# A nanobody interface on the GGDEF domain of AZC_3085

A tryptophan on a helix, close to a phenylalanine and an aspartate, marked the site on the GGDEF domain of AZC_3085, an uncharacterized protein from Azorhizobium caulinodans. All structures and binding outcomes described here were computed rather than measured.

Target sequence: GAVVLMLRDLGVVKTSFGDDWAEPMIVETANLLSRMLPQEACLGRTGESEFTVVTWQPGAAAELAETLIGRLRSAIESGGRRFYLRVGLGVVERPGDATYLLRDAEMAARDCRDGHLLHFAEH

Starting nanobody, numbered sequentially along the chain: QLQLVESGGGLVQAGGSMRLSCAASGFTDDTMVGWHRQAPGKQRELVAKIYGDETSYDDSVKGRFTISRDNTKNTVYLQMNSLKVEDTAVYYCAAATYEDGRLAKYWGQGTQVTVSS

Co-folded model of the target and the binder:
Amino acid sequence: GAVVLMLRDLGVVKTSFGDDWAEPMIVETANLLSRMLPQEACLGRTGESEFTVVTWQPGAAAELAETLIGRLRSAIESGGRRFYLRVGLGVVERPGDATYLLRDAEMAARDCRDGHLLHFAEH
Amino acid sequence: QLQLVESGGGLVQAGGSMRLSCAASGFTDDTMVGWHRQAPGKQRELVAKIYGDETSYDDSVKGRFTISRDNTKNTVYLQMNSLKVEDTAVYYCAAATYEDGRLAKYWGQGTQVTVSS
């Protein structure tokens, strides 16, 4: 399975309020995902505003996504600053080619509202 | 939806002081607010910002400019001291807040600050 996380606010923050506010969002997202990785999973930064976790265990992607939604409701503290990570999450829980999983999860993450869990299955 | 109203600009002598105000009925603790400026022929630049208790400044204005918030008046201020001719610009208030799950950005109309030698 796969989870794609998209930072919804990164572009606005970078262009309107500077890199010093945007960079902690990236760093703390990477740190959070790294701490939450299930066994036999890979984390990658797949775009400027995008992170992807690929999982091999059944149900691991959906479980990770639900845990992320819960955690991301709380403020993130970094360098004496507090902020909220507003994200789109896409989840794909089908067995199959990792290329298809990534593409489909990426599409779901682009279309979701903040804090919503989207599930995509290929038949 | 925020409506931003800027005031306080005008003409001032170098070395003088001026306070800009940005008022909006919808400011909250999670509203990012900043002051940008654009001098003739130059790109718009962020000079000061505030979010909750946190403030930050461009190096060109540190020690001279102070941003502050008065939540009882729904107003963010930019206190500008020791003004230089180089500070001459149109100053814009910008705010960002969440609407329908997205960060929405708002700009004021701008207020001219002219520093004469």

At the start, the target's Trp21 lay against binder residues Met32 in CDR1 and Lys49, Tyr51 and Glu54 in CDR2. The target's Phe17 met the binder's Met32, Leu46, Lys49 and Ala96. In each trial, changes were made to the best binder so far, called the parent, and judged against it.

## CDR2, CDR3 and the surroundings of the target's Trp21

The first trial introduced M32Y+E54F+S56N, and all told the variant was predicted to bind far more weakly. Binder Met32 had rested against the target's Val13, Phe17 and Trp21, Glu54 had formed a salt bridge with target Arg81, and Ser56 had only grazed target Asp20. The variant could not be placed reliably, so crowding at position 32 and loss of the charge pair remained conjectures.

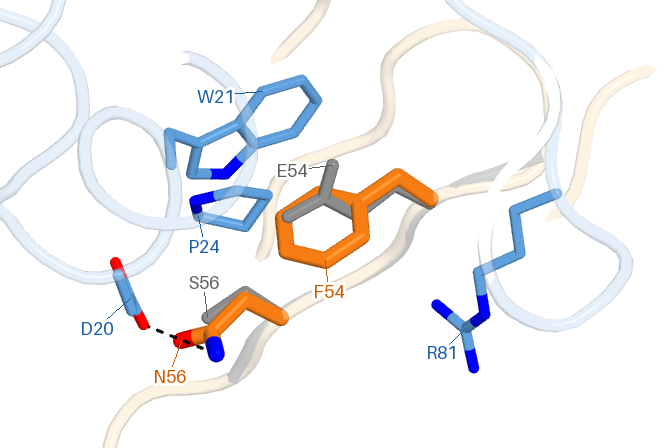
E54F and S56N near target Asp20, Trp21 and Arg81, with the parent laid onto the new pose, old side chains in gray, new ones in orange and target residues in blue. Here and below, any dashes link polar atoms that lie close in one sampled model; the text follows the consensus of the predictions, so the two can differ.

The outcome of Y51W+G101R+R102K was a large predicted gain in binding. Whereas binder Tyr51 had touched only the target's Trp21, the broader ring of Trp51 also reached its Arg81 and Phe83. In CDR3, previously little engaged at these positions, Arg101 lay against target Arg73 and Tyr84, and Lys102 against target Arg86. Added packing plausibly explained the gain, although no single change could be credited. This variant became the parent.

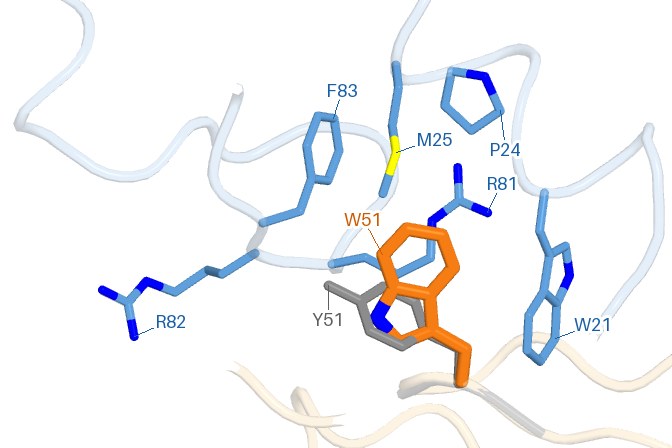
Y51W among target Trp21, Arg81 and Phe83, with the parent superimposed on the new pose.

In essence, E54D+K105L nudged predicted binding upward. The binder's shorter Asp54 kept the hydrogen bond to target Trp21 and the salt bridge to Arg81, without the glutamate's close approach to the like-charged target Asp20. In CDR3, Leu105 retained the lysine's contact with target Val12 and added Ser16 and Phe17, a largely nonpolar patch suited to leucine. Either change might have helped, and both were carried forward.

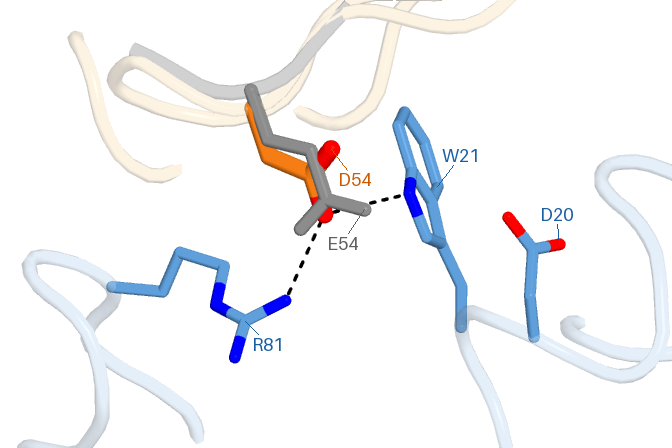
E54D beside target Asp20, Trp21 and Arg81.

The modelled interface of W51Q+D54E+K102E was worse than that of the parent. Binder Gln51 made hydrogen bonds to target Arg81 and the Arg82 backbone but no longer reached Phe83, while binder Glu54 lost the aspartate's hydrogen bond and salt bridge. Glu102 scarcely met target Arg86 despite their opposite charges. The new polar contacts apparently failed to repay these losses, and the parent was retained.

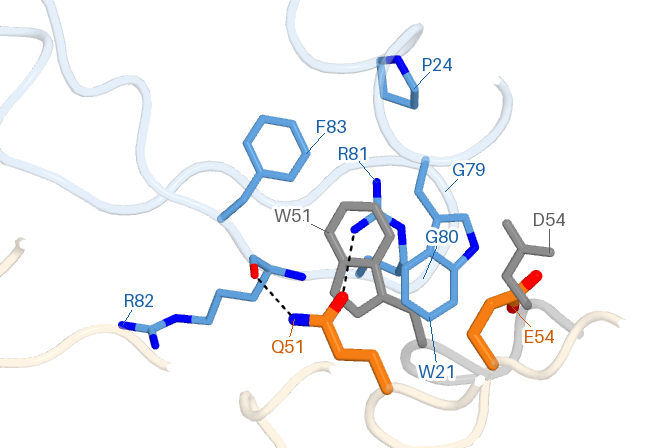
W51Q and D54E near target Trp21, Arg81, Arg82 and Phe83.

## The surface over the target's Phe17 and the reach to Tyr84

Overall, the M32W+W51M+A94L variant was expected to bind more weakly, and it was set aside. Binder Trp32 touched the same target residues as the methionine, and Leu94, at the base of CDR3, gained target Ser16 and Phe17. However, Met51 fell short of target Phe83, and the binder's hydrogen bonds from Asp54 and the Leu103 backbone disappeared. Extra bulk may have disturbed the fit while the loss of the ring at position 51 reduced packing.

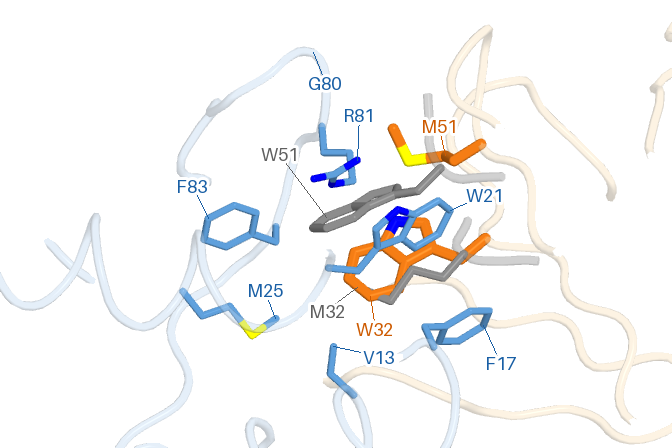
M32W and W51M with target Val13, Phe17, Trp21 and Phe83.

The result of S56Y+A95Y was a loss of predicted binding, so the parent stood. Neither new ring found a real partner: Tyr56 in CDR2 made no lasting contact, and Tyr95 in CDR3, like the alanine, only brushed target Phe17. Small gains and losses elsewhere did not clearly explain the decline.

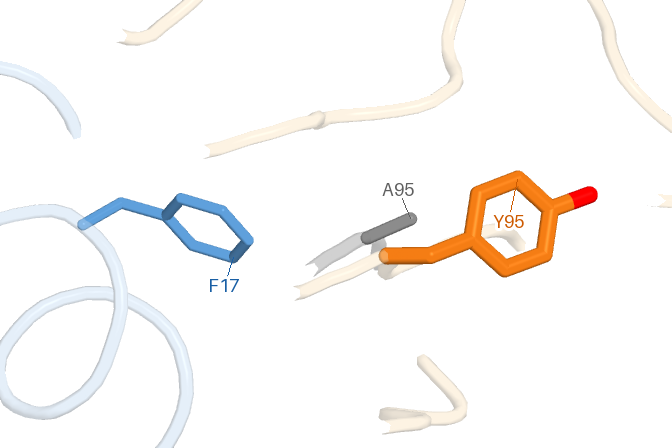
A95Y near target Phe17.

Taken together, A96G+R101P+K102R pushed computed binding sharply downward, and the variant was dropped. All these CDR3 positions gave up contact: Gly96 largely released target Phe17, Pro101 kept target Tyr84 but lost Arg73, and Arg102 hardly reached target Arg86. Binder Asp30 also lost its salt bridge to target Arg82, suggesting a disturbance that spread beyond the loop.

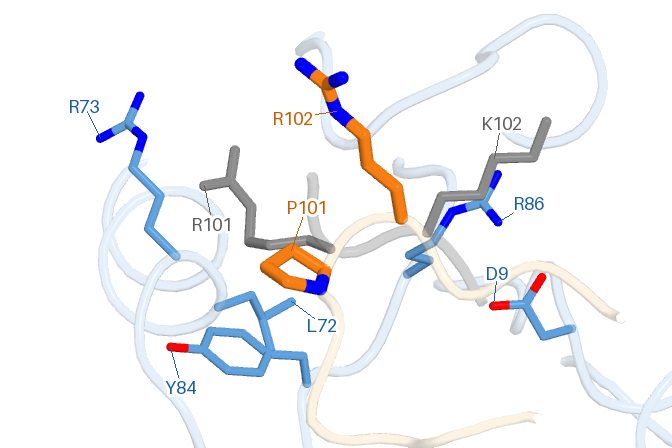
R101P and K102R with target Arg73, Tyr84 and Arg86.

For G34Y+Y98W, the predicted interface was far worse than that of the parent, which was kept. Binder Gly34 had sat at the margin of target Phe17, while Tyr98 in CDR3 had lain against target Phe83 and Tyr84 and hydrogen-bonded to the latter's backbone. No dependable pose emerged. A ring may have lacked room where glycine had been, but this trial could not separate the changes.

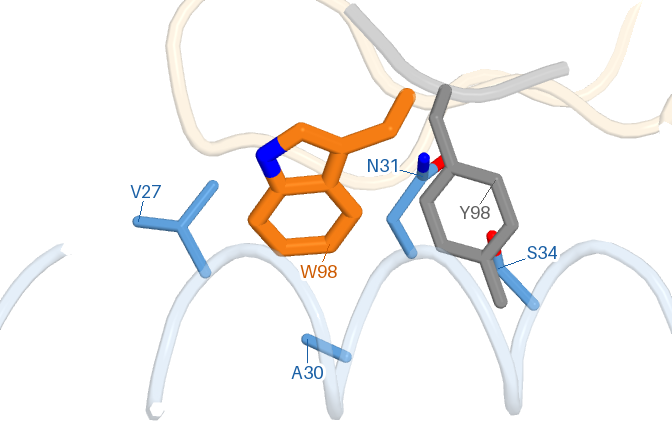
Y98W with target Val27, Ala30, Asn31 and Ser34, the parent overlaid on the new pose.

On balance, the W51M+R101V variant was predicted to bind slightly more weakly, and it was not kept. Binder Met51 again missed target Phe83, while Val101 held target Tyr84 and exchanged Arg73 for Arg86. The salt bridge from binder Asp54 to target Arg81 also lapsed. Every replacement of Trp51 had lost the Phe83 contact and fared worse, which suggested a role for the large ring, although other changes always accompanied it.

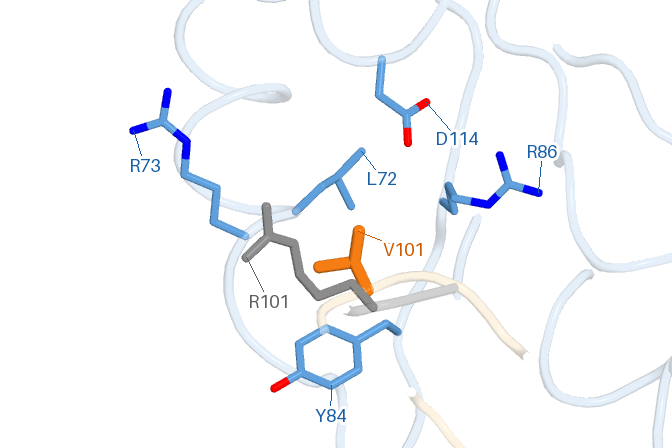
R101V among target Arg73, Tyr84 and Arg86.

The outcome of G34W+R101Y was a large predicted loss of binding, leaving the parent in place. Binder Arg101 had contacted target Arg73 and Tyr84, but the new pose was too uncertain to show what tyrosine did there. Both variants with an aromatic residue at binder position 34 had now behaved this way, consistent with limited space near target Phe17.

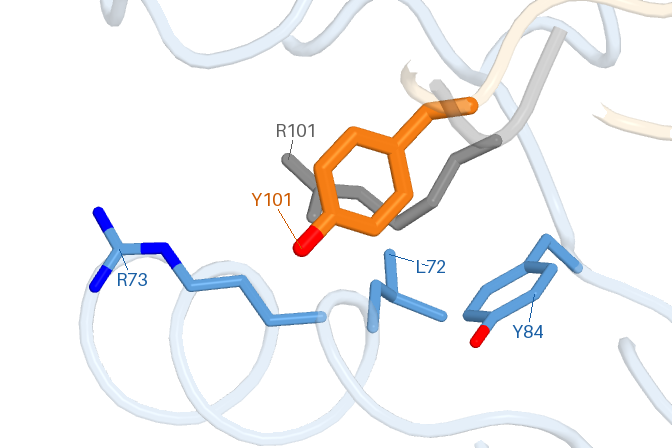
R101Y near target Leu72, Arg73 and Tyr84.

Put simply, K49F+R101V drove modelled binding steeply downward, and it too was discarded. Binder Lys49 had combined packing against target Phe17 and Trp21 with a hydrogen bond to the Phe17 backbone and a salt bridge to Asp20. Phenylalanine could supply neither polar interaction, and it settled against target Trp21 and Pro24 in a shifted pose, with binder Val101 only skimming target Arg86. Because R101V had earlier accompanied just a slight decline, K49F was the likelier cause.

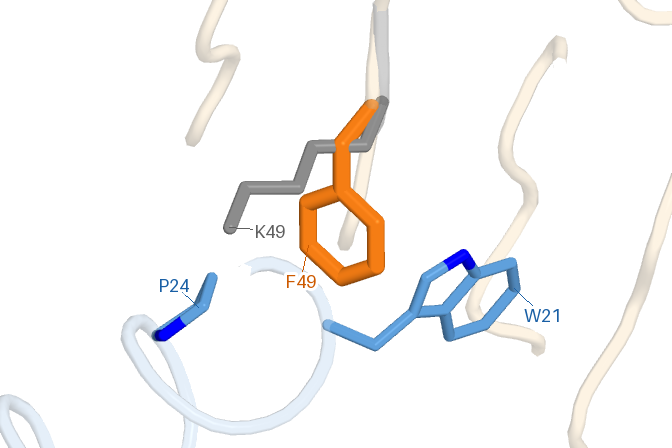
K49F beside target Trp21 and Pro24, with the parent laid onto the new pose.

## The target's strand and loop from Arg81 to Arg86

The computed interface of A96G+Y98W was slightly better than that of the parent, and both changes were carried forward. Binder Gly96 gave up most of its contact with target Phe17, and Trp98 covered target Phe83 and Tyr84 without the tyrosine's hydrogen bond. Binder Asp30 gained a hydrogen bond to the target's Arg82 backbone. That bond or the wider ring may have outweighed the losses. The result also pointed to G34Y as the main liability in G34Y+Y98W.

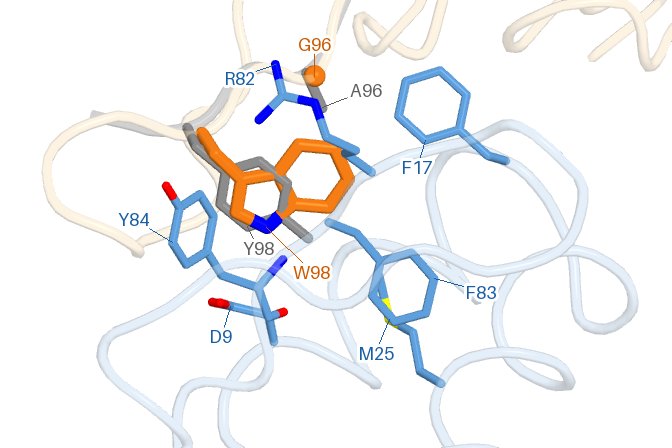
Y98W and A96G with target Phe17, Phe83 and Tyr84.

All told, the D100E+K102R+A104R variant was predicted to bind about as well as the parent, which was retained. Binder positions 100 and 104 made no persistent target contact before or after. Arg102 lay against target Arg86 as the lysine had, though with the positive charges now close together, and seemed to offer nothing extra.

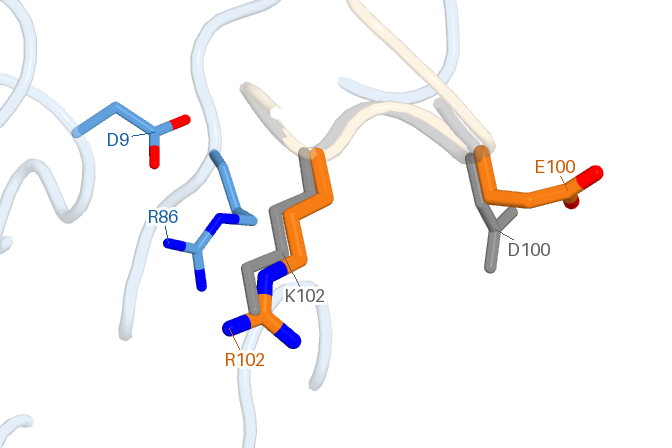
K102R and D100E with target Asp9 and Arg86.

The result of D30Q+V33Y, both in CDR1, was a slight loss of predicted binding, and neither was adopted. Gln30 preserved the aspartate's packing and hydrogen bond at target Arg82, while Tyr33 remained as marginal to target Phe17 and Trp21 as the valine had been. Framework His36 lost its packing against target Ser16, but so it had in the previous, neutral trial, leaving the decline unexplained.

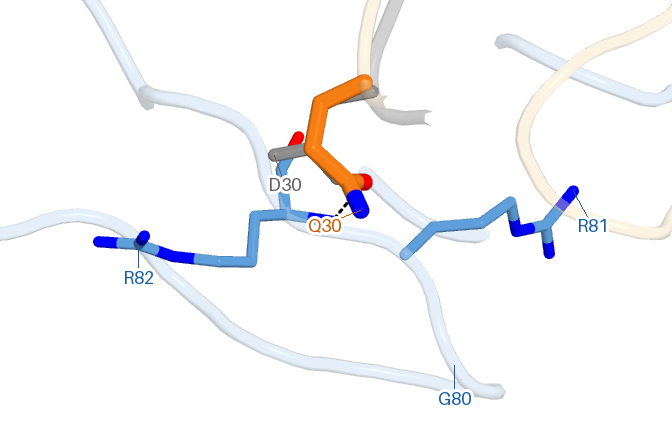
D30Q near target Gly80, Arg81 and Arg82.

In effect, D54E+R101P moved predicted binding in neither direction, and the parent stayed. Binder Glu54 kept its bonds to target Trp21 and Arg81 but again approached Asp20. Pro101 exchanged target Arg73 and Tyr84 for Asp114, and target Arg86 lost binder Lys102 but gained a hydrogen bond from the binder's Glu99 backbone. Each change in A96G+R101P+K102R had now been tolerated in another setting, so that earlier loss probably depended on the combination or its parent.

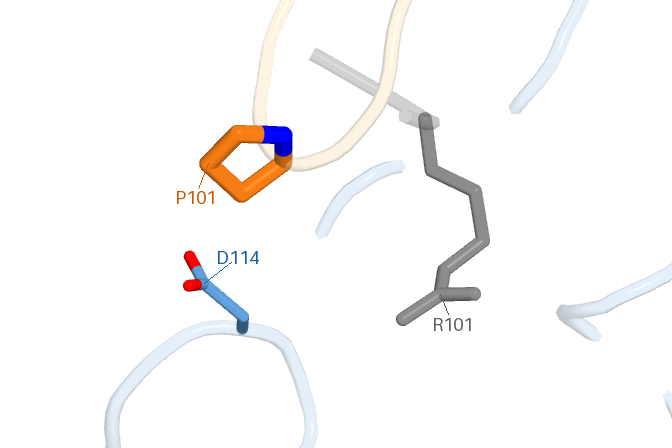
R101P near target Asp114, with the parent superimposed on the new pose.

## The interface as a whole

The best design carried Y51W+E54D+A96G+Y98W+G101R+R102K+K105L and was predicted to bind far better than the starting nanobody.

Final sequence: QLQLVESGGGLVQAGGSMRLSCAASGFTDDTMVGWHRQAPGKQRELVAKIWGDDTSYDDSVKGRFTISRDNTKNTVYLQMNSLKVEDTAVYYCAAGTWEDRKLALYWGQGTQVTVSS

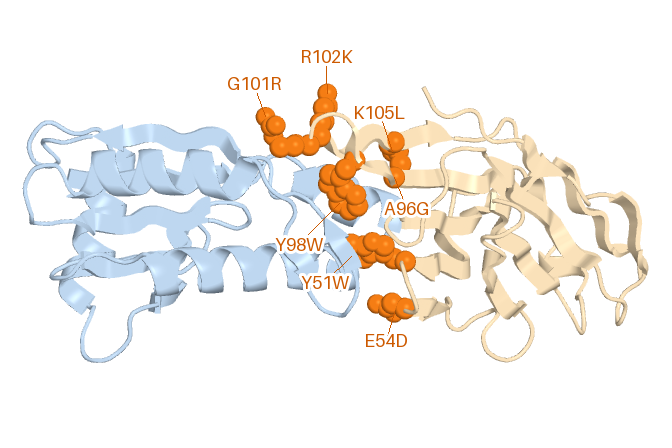
The final complex, with the target in pale blue, the binder in pale orange and side chains that differ from the start as orange spheres.

The predictions favored a binder that covered the target's Phe17 and Trp21 and extended to its Phe83 and Tyr84. On the helical side, this meant moderately sized nonpolar residues at binder positions 32, 46 and 105, with His36 bonded to the backbone of target Ser16. Toward the strand, it meant large aromatic rings, with tryptophan at 51 and tryptophan or tyrosine at 98. The favored charge pairs joined binder Lys49 to target Asp20 and an acid at binder position 54 to target Arg81, with aspartate holding at most a small edge. Long side chains at 101 and 102 added peripheral packing, although their identity appeared less critical.

The predictions disfavored variants that put aromatic bulk at binder positions 32 or 34, or that replaced Lys49 or Trp51. Rings added at marginal positions such as 33, 56 and 95 brought no evident benefit. Because every trial combined changes, these preferences remained inferences about individual positions.